# Designing a nanobody against dynein light chain

The target, a eukaryotic dynein light chain: MSEELQQESVDITSAALEKFTIEKDIAAQIKKEFDRRHGPTWHVVVGKNFGSYVTHETKHFIYFYVGSLAILIWKS

The starting binder, a 119-residue nanobody: QVQLVESGGGLVQAGGTLKLSCAASGSGIIFLYAAWYRQAPGKQRELVASITSSDSTDYADSVKGRFTISKDNAENTLYLRMNSLKPEDTAVYYCKALVEYYDPIYLYWGQGTQVTVSS

Structure prediction before any mutation:
Amino acid sequence: MSEELQQESVDITSAALEKFTIEKDIAAQIKKEFDRRHGPTWHVVVGKNFGSYVTHETKHFIYFYVGSLAILIWKS
Amino acid sequence: QVQLVESGGGLVQAGGTLKLSCAASGSGIIFLYAAWYRQAPGKQRELVASITSSDSTDYADSVKGRFTISKDNAENTLYLRMNSLKPEDTAVYYCKALVEYYDPIYLYWGQGTQVTVSS
Repeated sequence: MSEELQQESVDITSAALEKFTIEKDIAAQIKKEFDRRHGPTWHVVVGKNFGSYVTHETKHFIYFYVGSLAILIWKS
Repeated sequence: QVQLVESGGGLVQAGGTLKLSCAASGSGIIFLYAAWYRQAPGKQRELVASITSSDSTDYADSVKGRFTISKDNAENTLYLRMNSLKPEDTAVYYCKALVEYYDPIYLYWGQGTQVTVSS
């Protein structure tokens, strides 16, 4: 996980959570901003209980929590 | 749960110095990425300084040479030392961090601390 991805995840996610409360709207906002800043194609899942099985580019995957909300971001 | 608590803000004269602290509660915390943001009245929030787990730092052009970000992993604390303060540095300052805490990664942020620089 690159240092740039860490910085972008903090900036973009905290801003999205200030504007939106619905999980799909949070995910959409994060994805749109990553695609805008870094080019396609990024994918985002936001939820409380989910499993995931994904293929991603090396160092282009981050999974973290804000409270009980899980946020998964990757590029494939 | 980890909490980030900011301190060290206040009123200071132009040219003065402040040191902001952001303390994380708990033990076994590793800062993967941490940053200070600020927001002045009527303006967009901006990134001021950042530090990575390897101690690599980055700064906004407006604060380069005047501000220093650092961390103390033993004390679970992030710092921002602000020298040569200017009235345009007046803002609410927020710390935000990605931390590893018993394997999972968490994003936390504080509620902010006011810095006011008088001319």

The site combines a target helix, running from E3 to E18, with a strand from I62 to V66. The binder's CDR3 pairs with the strand's backbone at Y65, while its CDR1, CDR2 and framework meet the helix. Residues are numbered sequentially along each chain, without an antibody numbering scheme.

All structures and outcomes here are computed, and none has been tested by experiment. Each candidate is built on the baseline, the best design so far, and compared with it.

## CDR3 and CDR1 at the helix and strand

What happens when the binder's CDR3 takes K96S, L98V and L107M together?

Prediction: It binds far worse. In the baseline, K96 hydrogen-bonds to target S14, and both leucines rest against target V10 and F64. The candidate has no reliable docked structure, and the loss cannot be assigned to any one substitution.

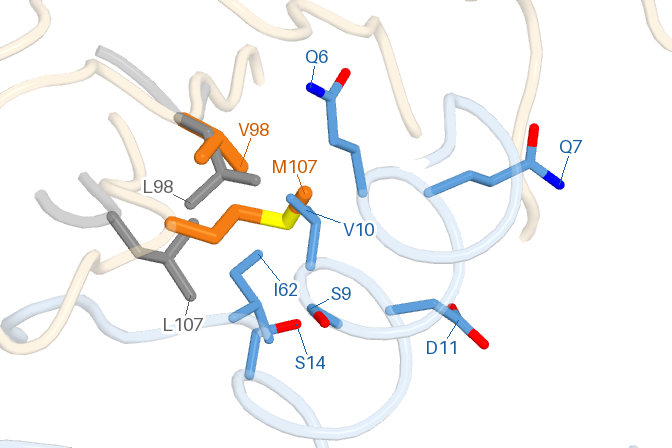
L107M and L98V overlaid on the baseline pose near target Q6, V10 and S14, with old side chains gray, new ones orange and target residues blue. Each close-up shows one of several predicted models, with close polar atoms joined by dashes; the description keeps to bonds found in a majority of the models.

What does L107N do alone?

Prediction: Binding is far worse. Binder L107 touches target V10, T13, F64 and V66, and its backbone hydrogen-bonds to that of Y65. With asparagine, no dependable pose emerges. A polar amide is probably a poor match for this largely hydrophobic patch.

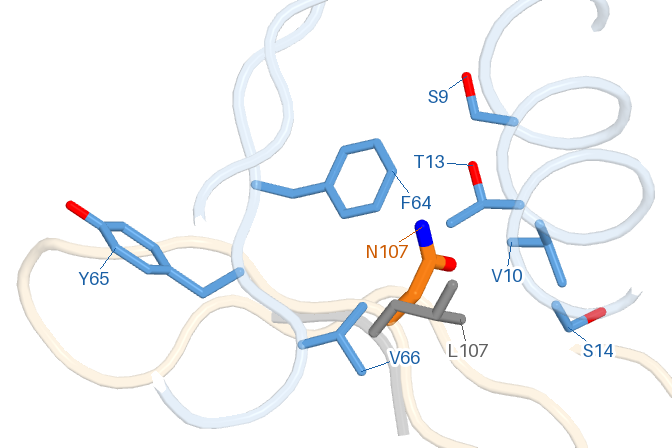
L107N overlaid on the baseline pose, with target V10, T13, F64 and V66.

How does L98T fare?

Prediction: This candidate binds far worse. Binder L98 lies against target Q6, V10 and F64, bridging helix and strand. Threonine is shorter and more polar, so it may fail to fill that space, though its placement is too uncertain to tell.

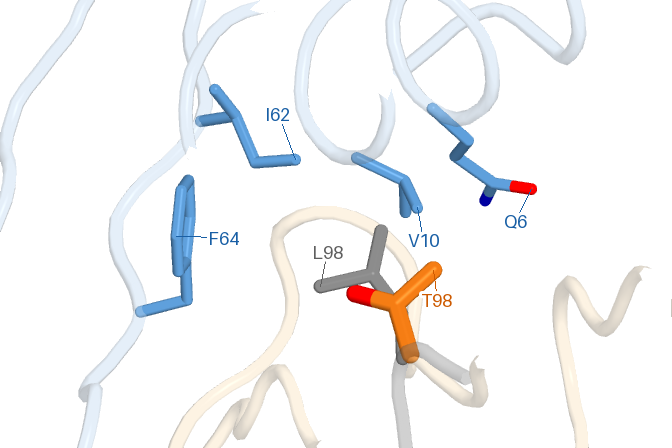
L98T overlaid on the baseline pose, with target Q6, V10, I62 and F64.

What if Y33F in CDR1 is combined with L98Y and L107D?

Prediction: The combination binds far worse, with no trustworthy pose. Binder Y33, which lies along target Q6, Q7 and V10, loses its hydroxyl, while a ring and a negative charge replace the leucines. Burying aspartate is a plausible cost, but the effects cannot be separated.

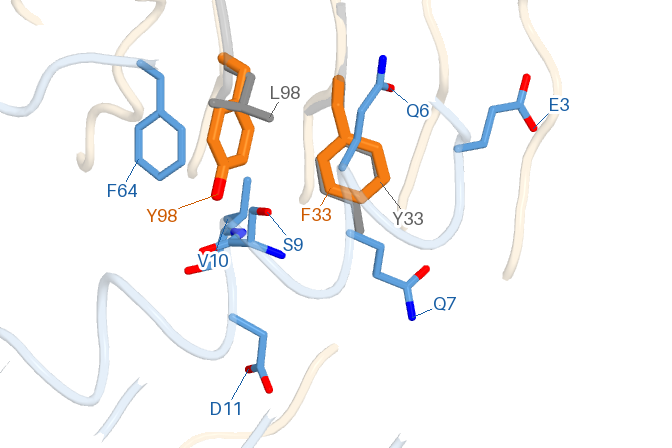
L98Y and Y33F overlaid on the baseline pose, with target Q6, Q7, V10 and F64.

What comes of Y33S?

Prediction: Far worse binding follows, and the docking becomes uncertain. Serine keeps a hydroxyl but gives up the ring that covers target Q6, Q7 and V10, which suggests that a hydroxyl alone is not enough.

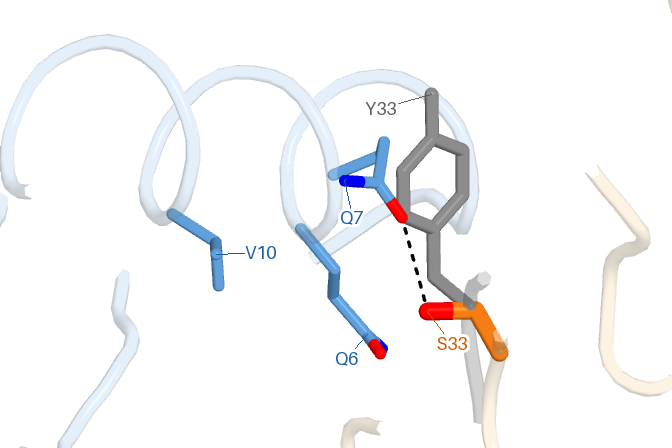
Y33S beside target Q6, Q7 and V10.

How does the design respond to L98F?

Prediction: It binds far worse and finds no convincing pose. Phenylalanine is hydrophobic like leucine, but larger and stiffer. Taken with L98T, this suggests that the space between target Q6, V10 and F64 is selective about shape.

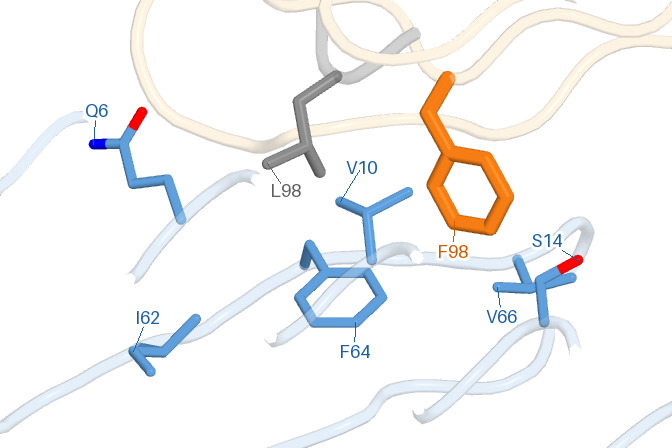
L98F among target Q6, V10, I62 and F64.

## The strand edge and the helix face

What is the effect of I105L in CDR3?

Prediction: Binding becomes far worse. Binder I105 sits against target F64 and makes a backbone hydrogen bond with Y65. Leucine merely moves a side-chain branch, yet the candidate cannot be placed reliably. Isoleucine's preference for extended backbones may matter, but the contacts do not explain so large a loss.

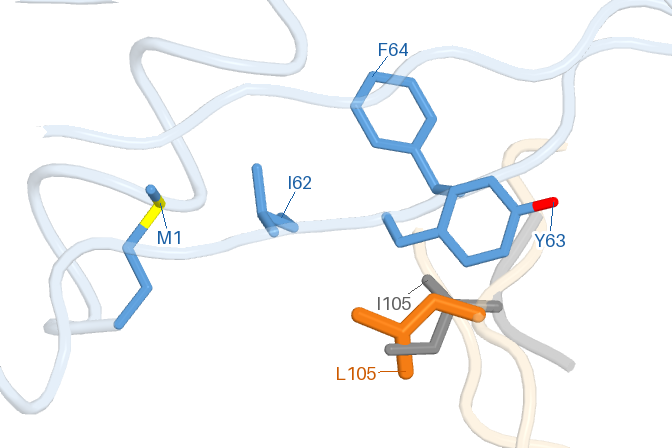
I105L near target M1, I62, Y63 and F64.

Where does Y33W lead?

Prediction: The candidate binds far worse, without a settled pose. Tryptophan remains aromatic, but its double ring may be too broad for the place tyrosine occupies against target Q6, Q7 and V10.

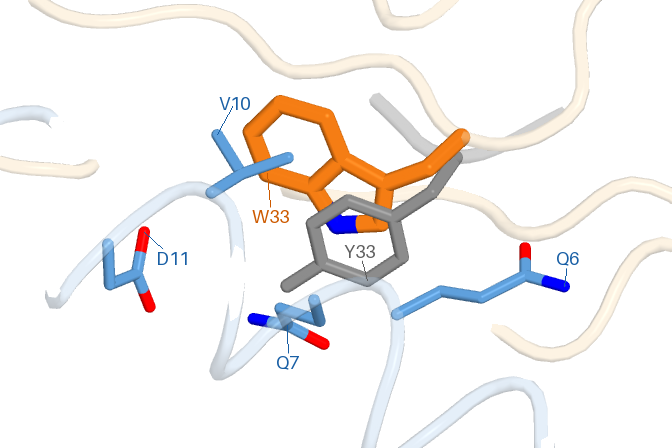
Y33W beside target Q6, Q7, V10 and D11.

What do T52L and D55G in CDR2 do alongside I105K?

Prediction: Together they bind worse. Binder L52 gives up threonine's hydrogen bond to target E3 but touches both E3 and Q7. Position 55 has no stable contact before or after. K105 keeps the F64 contact and the backbone bond to Y65 and also reaches target I62, so strand pairing does not strictly require isoleucine.

Elsewhere, binder S53 and the S54 backbone gain hydrogen bonds to target E3, and K96 forms a salt bridge with D11. However, binder Y33 and L98 lose target Q6, and K96 no longer packs against S14. The lost packing may outweigh the polar gains, though no single substitution can be blamed.

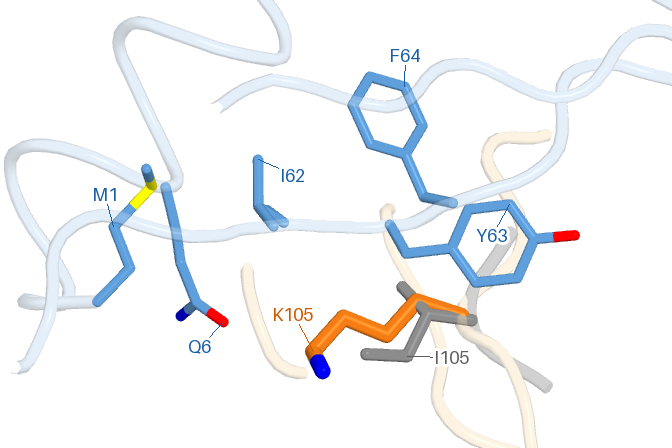
I105K near target M1, Q6, I62, Y63 and F64.

How does P104R in CDR3 compare?

Prediction: It binds better and becomes the baseline. Arginine leans on target Y65, as proline did, and binder Y33 gains a hydrogen bond to target Q7. Arginine can lie favorably along an aromatic ring, and removing proline may let the loop settle differently. Either explanation is an inference.

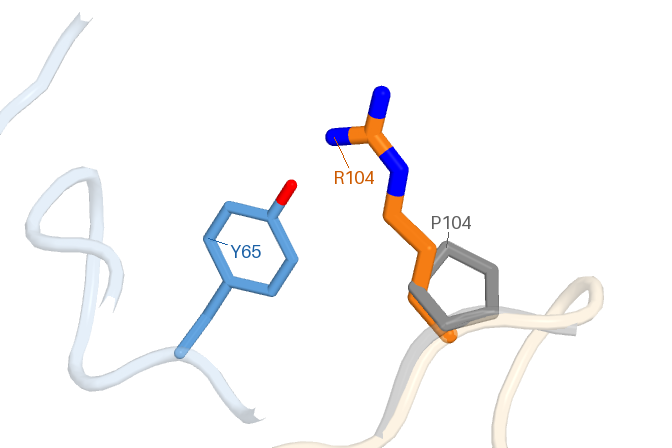
P104R beside target Y65.

With R104 in place, what does Y33I do?

Prediction: Binding is worse. Isoleucine still touches target Q6 and Q7, but loses V10 and the hydrogen bond to Q7. Binder Y37 gains a hydrogen bond to target D11, apparently too little to compensate. Tyrosine seems to have the reach and shape that suit this helix face.

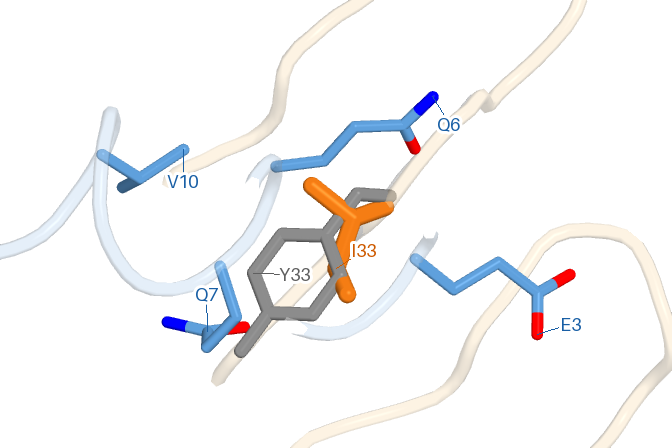
Y33I beside target E3, Q6, Q7 and V10.

What about L107Y?

Prediction: This one binds far worse, and no reliable complex forms in the model. Tyrosine brings a large ring and a hydroxyl to where leucine nestles among target V10, T13, F64 and V66. Together with L107N, it points to a need for a compact, nonpolar side chain.

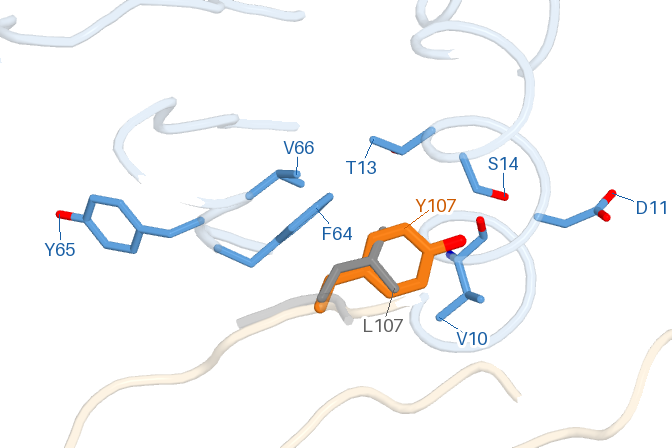
L107Y overlaid on the baseline pose, with target V10, T13, F64 and V66.

## The CDR2 and CDR3 loops

What follows from T52F in CDR2?

Prediction: The candidate binds better, and F52 is carried forward. Phenylalanine gives up threonine's hydrogen bond to target E3 and lies across E3 and Q7. Binder L47 now touches Q7, S50 hydrogen-bonds to it, and Y37 hydrogen-bonds to target D11.

Even polar residues have carbon stretches for a ring to cover, and this may seat the binder more closely on the helix. L52 reached the same target residues in a weaker candidate, but its companion substitutions prevent a direct comparison.

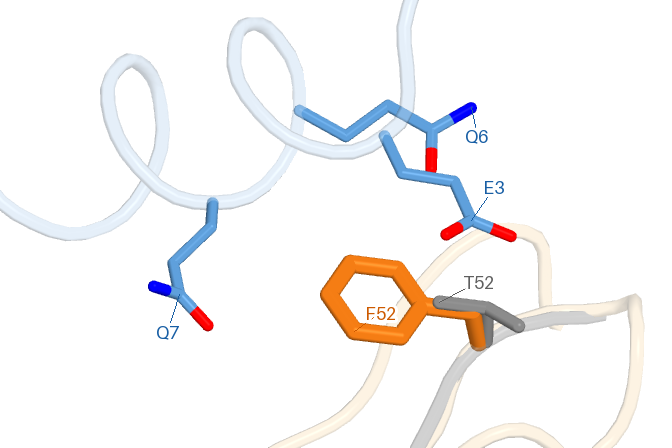
T52F beside target E3, Q6 and Q7.

What does V99I in CDR3 change?

Prediction: Binding is about the same, so the baseline stays. Neither valine nor isoleucine makes lasting contact with the target, which fits the neutral result. Binder I105 loses a contact with target M1 at little apparent cost.

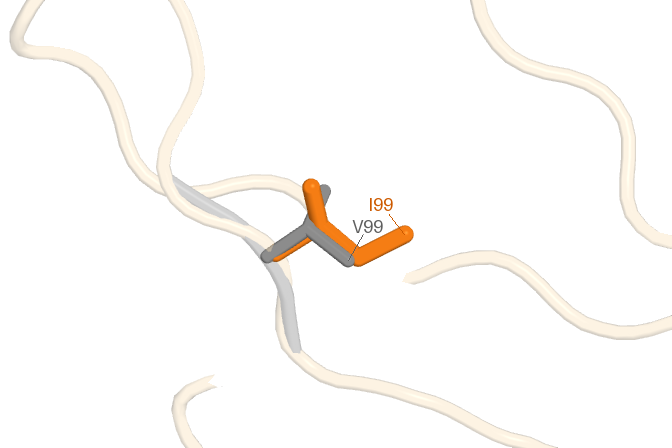
V99I, with no target residue close enough to be drawn.

How does L107Y fare now that F52 is present?

Prediction: It again binds far worse, with no dependable pose. The added helix contacts do not appear to make up for disturbing leucine's fit against target V10, T13, F64 and V66.

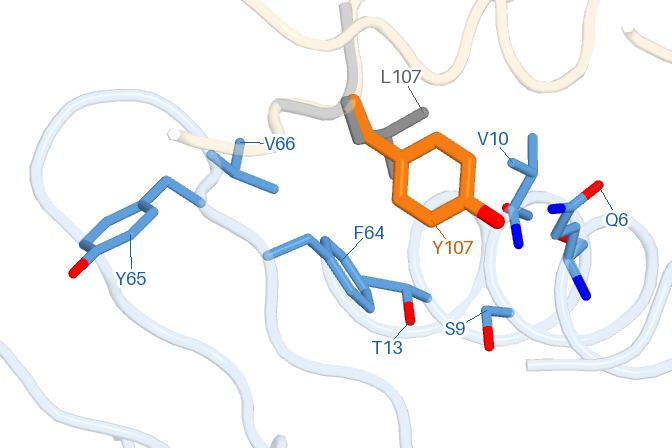
L107Y overlaid on the baseline pose, with target V10, T13, F64, Y65 and V66.

What results from D58K in CDR2 together with V99I and Y101E in CDR3?

Prediction: This candidate binds better and becomes the baseline, with all three substitutions. Binder position 58 only grazes target Q7 before and after, and positions 99 and 101 have no stable contact. Binder Y33 loses its hydrogen bond to target Q7, and I105 loses target M1, so the contacts do not explain the gain. V99I alone was neutral, but neither charge change was tested separately.

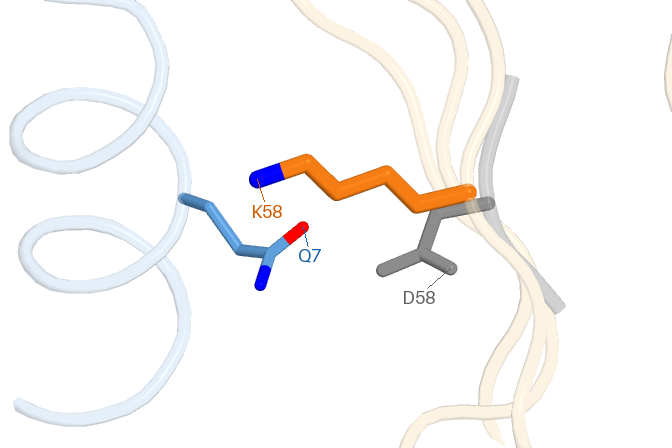
D58K near target Q7.

## The whole interface

The best design carries T52F, D58K, V99I, Y101E and P104R. It is predicted to bind far better than the start, with a confidently modelled interface.

Its sequence: QVQLVESGGGLVQAGGTLKLSCAASGSGIIFLYAAWYRQAPGKQRELVASIFSSDSTKYADSVKGRFTISKDNAENTLYLRMNSLKPEDTAVYYCKALIEEYDRIYLYWGQGTQVTVSS

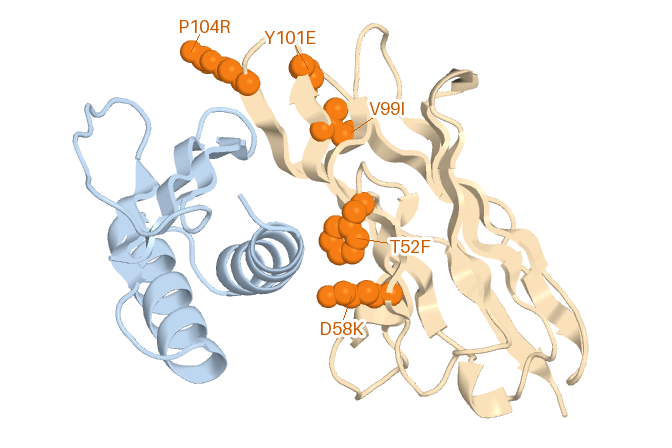
The final complex, with the target pale blue, the binder pale orange and side chains that differ from the start as orange spheres.

The predictions favor a closely fitted hydrophobic core around target V10 and F64, with leucine at binder positions 98 and 107. Beside it, binder I105 and L107 pair with the backbone of target Y65, while R104 and Y106 rest against that residue.

Along the helix, they favor aromatic cover: binder Y33 over target Q6, Q7 and V10, F52 over E3 and Q7, and W109 against S14, L17 and the strand's V66. Polar partners complete the modelled interface, with binder S54 and S56 at target E3, S50 at Q7, Y37 at D11, K96 at S14 and R45 at E18. Of these polar positions only 96 was varied, and never alone.

The predictions argue against polar or aromatic replacements at binder positions 98 and 107, against serine, isoleucine or tryptophan at 33, and against even the modest change to leucine at 105. The room for predicted improvement lies around this core, at positions such as 52 and 104.